User: Which surface of its target does this minibinder cover? The target is a BolA-like family protein from Francisellaceae.

Target: MTKEQLKSIIEDAFTNCKANVESDDNVHFNATIIADEFNEIKNRVKRQQLVYSKINQHILSGEVHAISMKVLGNNEI

Starting binder: GGGGVSMAEAVREAERFVRKLRESLGSIKDPEARESVASVASEVSKYIENRESITADFLVHLMKKWREALLDLVDSPDLIAFLQ

The predicted pose of the binder on its target:
């Protein structure tokens, strides 16, 4: 999966979402994700679980081997 | 090849991780932190059940990321020592 494909998947999954996705090998990714859903979810574990739930099919297909993420609400930028 | 963790080793580590999280639930005073620890244990167990669809590297990475996120929430000294 390209970083551009993963960016689009994440941005389509959330409201007013901006995702900066970087990868050198298109299987290990670093992402900064900002979206409105995280204005109401402050717990870091819940934030990360919600992102994983949106990309779970791409994890189970082997397209994503690892993702390090920083997850913020739009009210935190 | 050499140098990586086998799936069998990753699964054993993940099972130990899940067991420790579940054993620690009674020592966590904050209900939100307790719920988060329980839900992480359930999520890791789901990936253990689906091990044929993931890599050992993913499972190790997942546990590393959950250790980091849980350290921000928990205040139990025993669990903190385990997560570090």
């Amino acid at each position: 999966m390209t970083k551009e494909q993963l960016k689009s998947i994440i941005e389509d999954a959330f409201t007013n979402c901006k995702a900066n996705v970087e990868s050198d090998d298109n299987v290990h990714f670093n992402a900064t994700i900002i979206a409105d859903e995280f204005n109401e979810i402050k717990n870091r574990v819940k934030r990360q679980q919600l992102v994983y739930s949106k990309i779970n099919q791409h994890i189970l297909s082997g397209e994503v081997h690892a993702i390090s993420m920083k997850v913020l609400g739009n009210n935190e930028i | 090849g050499g140098g990586g963790v086998s799936m069998a080793e990753a699964v054993r580590e993940a099972e130990r991780f899940v067991r420790k999280l579940r054993e620690s639930l009674g020592s966590i005073k904050d209900p939100e932190a307790r719920e988060s620890v329980a839900s992480v244990a359930s999520e890791v167990s789901k990936y253990i059940e689906n091990r044929e669809s993931i890599t050992a590297d993913f499972l190790v990475h997942l546990m590393k990321k959950w250790r980091e996120a849980l350290l921000d929430l928990v205040d139990s000294p025993d669990l903190i020592a385990f997560l570090q």

Advisor: The binder's second and third helices cover a helical stretch of the target, from R44 to L60, and the neighboring loop and strand around H65 to S68. All structures and binding effects here are predictions, with no binder made or measured.

User: What does the binder mutation E35Q do? E35 forms a salt bridge with the target's K46.

Advisor: Predicted affinity is essentially unchanged, so the starting design remains the incumbent, the best so far. Q35 only grazes K46, suggesting that this ion pair adds little.

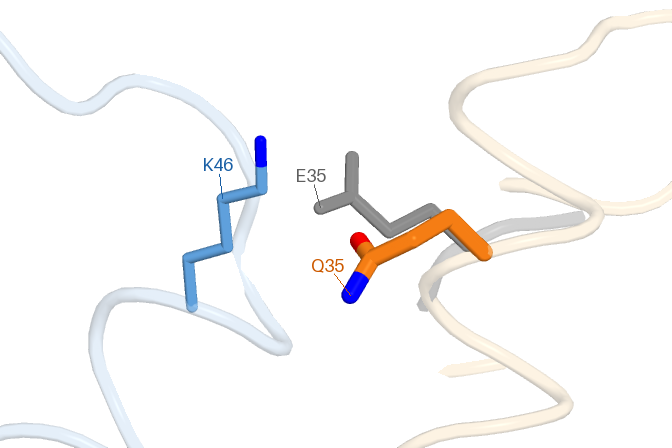
E35Q beside the target's K46, with the old side chain gray, the new one orange and target residues blue. Throughout, dashed lines are the polar contacts of just the one model drawn; only those that persist from model to model count as bonds in the text.

User: And D72Q, where the aspartate pairs with the target's R44?

Advisor: The calculation has no real preference, and D72 stays. Glutamine hardly reaches R44, so this salt bridge also seems dispensable, perhaps because water competes for the charges.

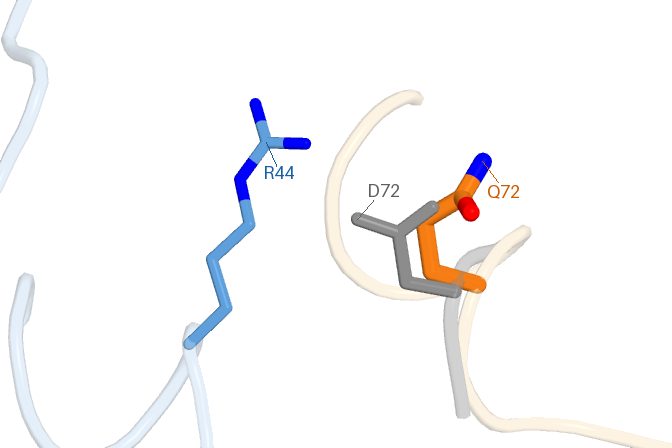
D72Q and the target's R44.

User: The binder's L62 rests against the target's Y52. What about L62M?

Advisor: This variant is expected to bind about as well as the incumbent and is not kept. Methionine still meets Y52, apparently serving much as leucine does.

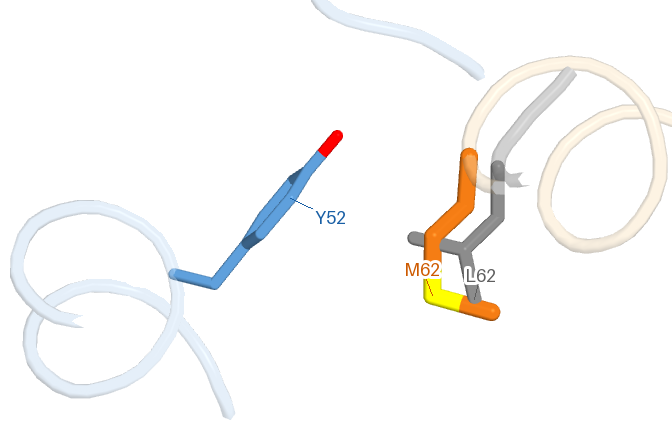
L62M and the target's Y52.

User: What if that leucine against Y52 is mutated to phenylalanine, L62F?

Advisor: L62F is predicted to strengthen binding and becomes the incumbent. F62 keeps the Y52 contact, while the binder gains a backbone hydrogen bond between its K65 and the target's Q48 and loses one between its S39 and the target's Q49. A broad, rigid ring may fit the tyrosine better than either aliphatic chain.

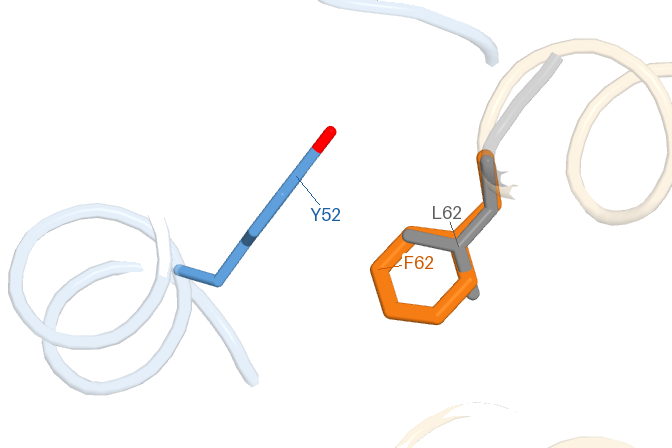
L62F and the target's Y52.

User: In this incumbent, D57 hydrogen-bonds to the target's H28. How does D57H fare?

Advisor: It leaves predicted binding about level and is set aside. H57 merely brushes the target's H28, H65 and A66, and the binder's F58 loses contact with H65. The bond to H28 appears optional.

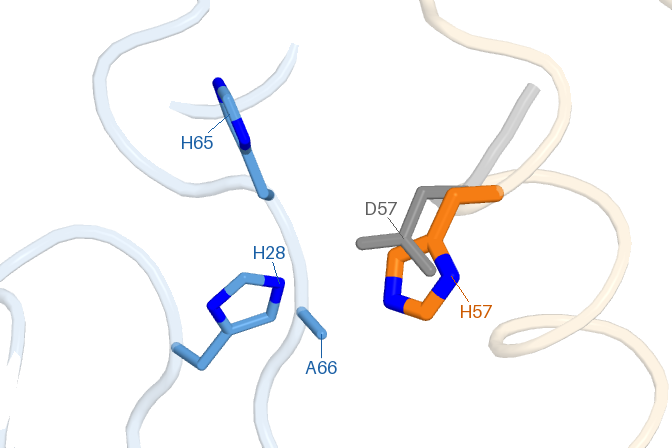
D57H with the target's H28, H65 and A66.

User: The binder's A69 sits against the target's R44 and V45. What happens with A69Q?

Advisor: The calculation disfavors it. Glutamine contacts and hydrogen-bonds to the target's Q48 instead, but the binder loses K65's backbone bond to Q48 and L73's contact with V45. The longer side chain probably disturbs a close fit.

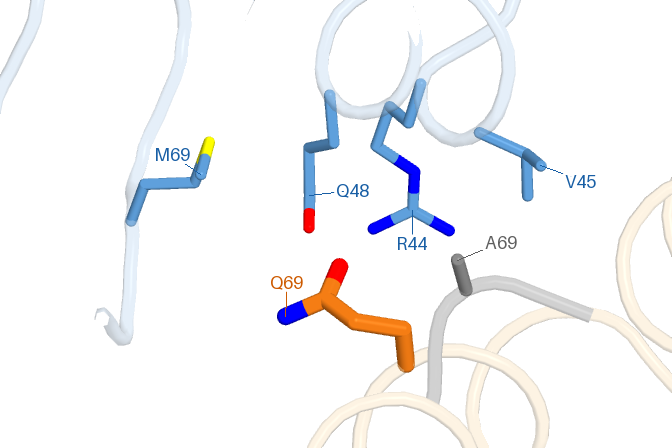
A69Q with the target's R44, V45, Q48 and M69.

User: And A69Y, at the same alanine facing R44 and V45?

Advisor: A large reduction in affinity is expected, so alanine stays. Tyrosine lies against R44 and Q48 and hydrogen-bonds to Q48, while the binder's K65 loses its bonds to Q48 and S68. The penalty grows with size, suggesting limited room here.

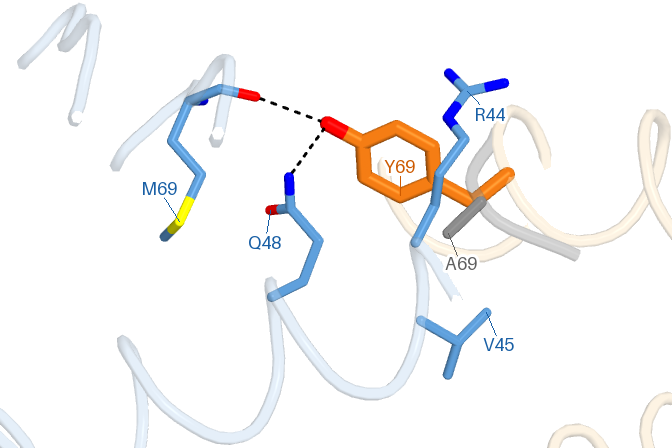
A69Y with the target's R44, V45, Q48 and M69.

User: L70 of the binder touches the target's V45. What does L70Q do?

Advisor: It is strongly disfavored by the calculation. The variant has no reliably predicted binding arrangement, so its contacts cannot be read. A polar amide may be a poor substitute for leucine in a hydrophobic spot.

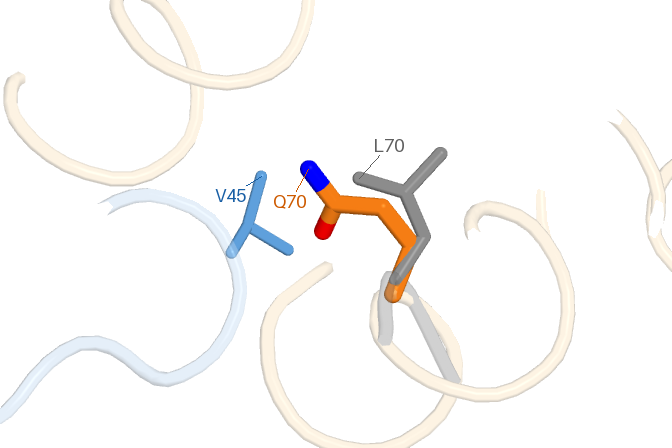
L70Q and the target's V45.

User: How about F58Y? The binder's F58 lies against the target's I59 and H65.

Advisor: F58Y is predicted to weaken binding and is dropped. Tyrosine keeps both contacts and adds the target's A66, so lost packing is no explanation. Its hydroxyl may be costly to bury without a partner.

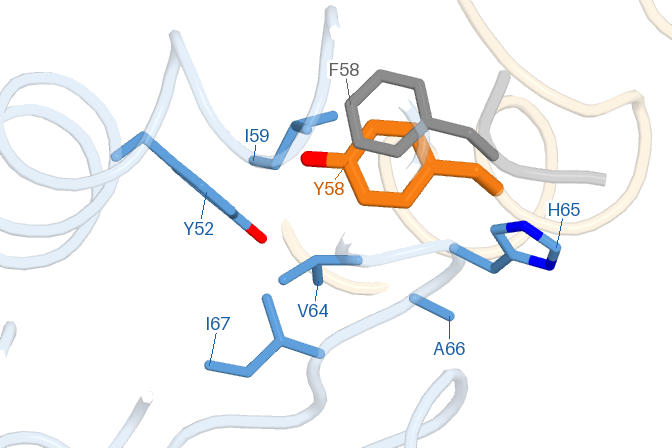
F58Y with the target's Y52, I59 and V64 through I67.

User: The binder's H61 contacts the target's A66 and I67 and hydrogen-bonds to the I67 backbone. What about H61N?

Advisor: Affinity is expected to fall, so histidine stays. Asparagine only skims I67 and S68, and the binder's K65 loses its bond to S68. Histidine's reach and flat ring probably let it both pack and bond along this strand.

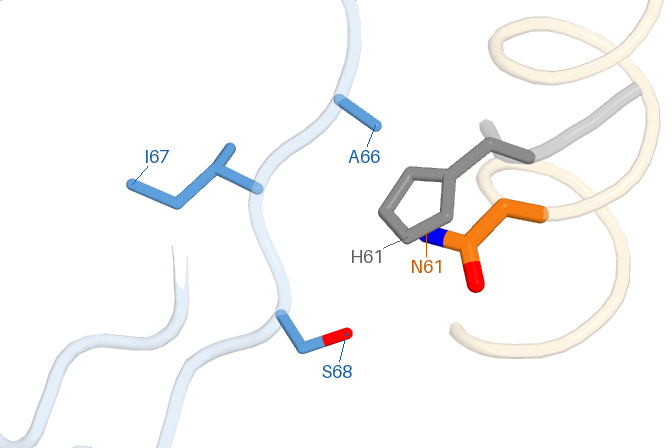
H61N with the target's A66, I67 and S68.

User: What does L73I do, given that L73 touches the target's N43 and V45?

Advisor: The calculation rates it about equal, and the incumbent stands. Isoleucine keeps V45 but gives up N43, so hydrophobic contact with the valine may be enough.

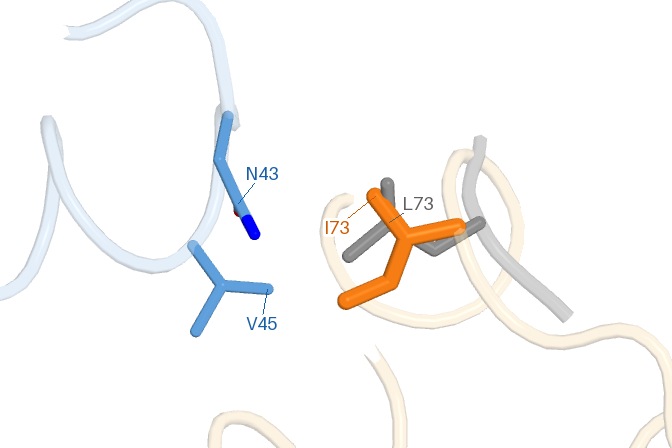
L73I with the target's N43 and V45.

User: The binder's K65 contacts and hydrogen-bonds to the target's S68, and has that backbone bond to Q48. What about K65E?

Advisor: This mutation is expected to enhance affinity, making L62F/K65E the incumbent. Glutamate keeps both interactions with S68 but loses the Q48 bond. The contacts do not explain the gain, though a negative charge may suit a target surface carrying R44 and K46.

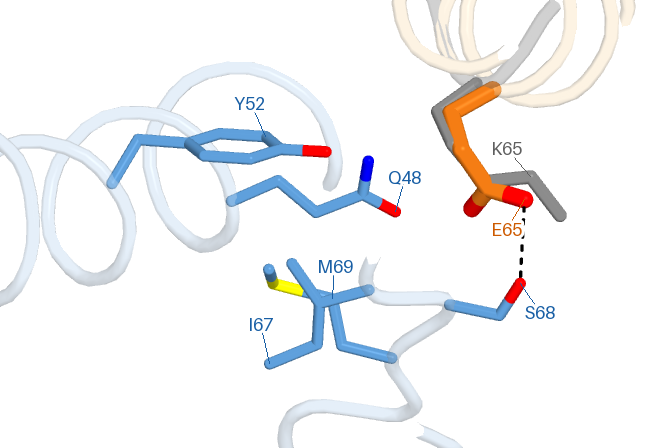
K65E with the target's Q48, Y52, I67, S68 and M69.

User: And E65L, replacing the glutamate that now bonds to S68?

Advisor: Binding is predicted to weaken sharply, so glutamate stays. Leucine contacts the target's Y52 and leaves S68. Lysine and glutamate can both hydrogen-bond to the serine, which suggests this position needs a polar tip.

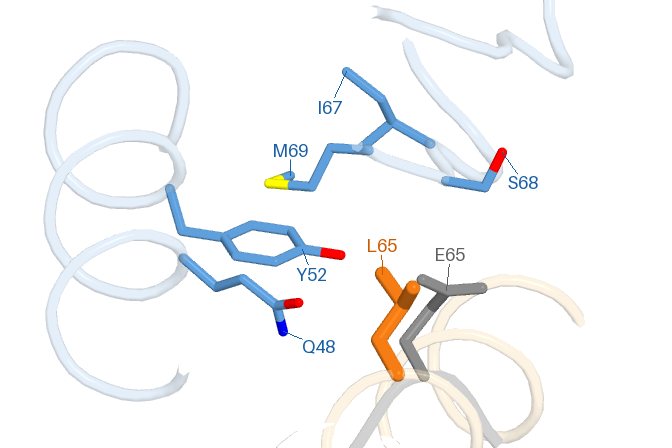
E65L with the target's Q48, Y52, I67, S68 and M69.

User: In this incumbent, L70 makes only slight contact with the target's V45. How does L70I fare?

Advisor: The calculation disfavors it heavily, and it is discarded. Isoleucine touches V45 just as lightly, so the contacts offer no explanation. Given L70Q as well, leucine's particular shape may support the binder's own helix packing.

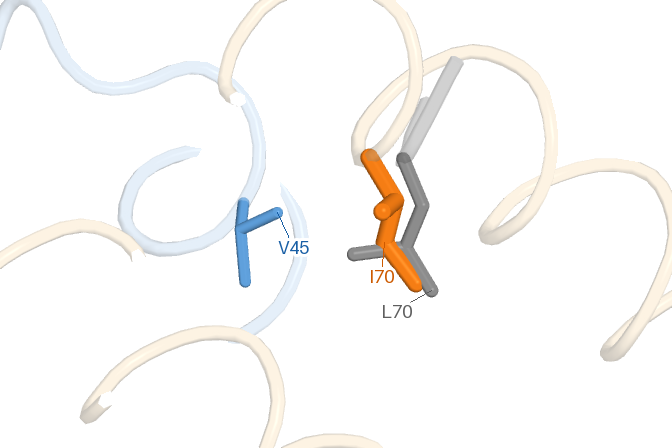
L70I and the target's V45.

User: What about E68D? The binder's E68 just grazes the target's R44.

Advisor: No meaningful change in affinity is expected, and E68 stays. Aspartate is similarly peripheral to R44, so the acid's length seems unimportant.

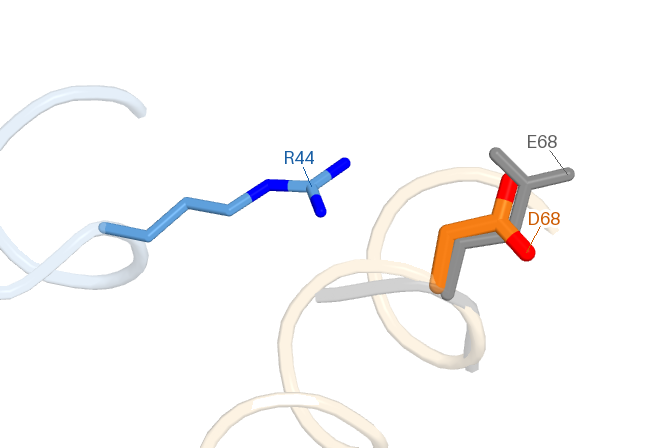
E68D and the target's R44.

User: The binder's W66 spans the target's V45, Q48, Q49 and Y52. What does W66M do?

Advisor: W66M is predicted to strengthen binding greatly and joins the incumbent. Methionine contacts only Q48, and the binder's Y47 loses the target's N56, I59 and L60. Meanwhile, binder residues I54, F58 and A69 gain contact with I59, Y52 and V45, respectively. Removing the bulky indole may let the third helix settle more snugly.

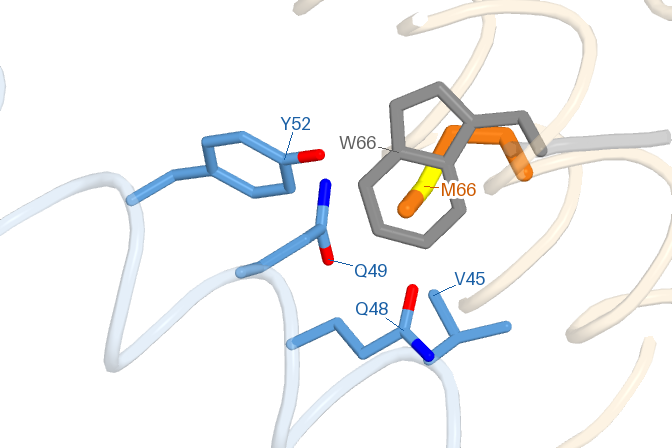
W66M with the target's V45, Q48, Q49 and Y52.

User: Which design is best overall?

Advisor: L62F/K65E/W66M, which has a confidently modelled interface and is expected to bind far better than the starting design.

Final binder: GGGGVSMAEAVREAERFVRKLRESLGSIKDPEARESVASVASEVSKYIENRESITADFLVHFMKEMREALLDLVDSPDLIAFLQ

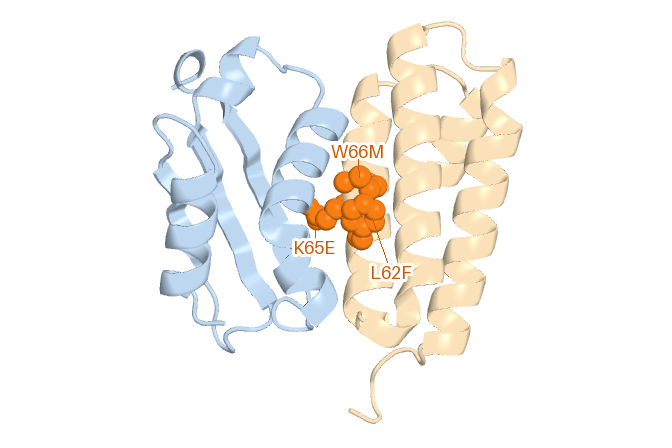
The final complex, with the target pale blue, the binder pale orange and side chains that differ from the start as orange spheres.

User: So what does this target want from a binder?

Advisor: The predictions favor phenylalanines at binder positions 58 and 62, covering the target's Y52, I59 and H65, with flexible methionine at 66 against Q48. Along the target's strand, they favor histidine at 61, bonding to the I67 backbone, and glutamate at 65 beside S68, although that hydrogen bond is absent from the final model. Near the target's V45, they favor small alanine at 69 and leucine at 70, with leucine or isoleucine at 73.

The binder's acids at 35, 57, 68 and 72 each tolerate the one mutation tried. The calculation disfavors tyrosine at 58, asparagine at 61, leucine at 65, tryptophan at 66, larger residues at 69, and glutamine or isoleucine at 70. Fit appears to matter more here than how many target residues a side chain touches.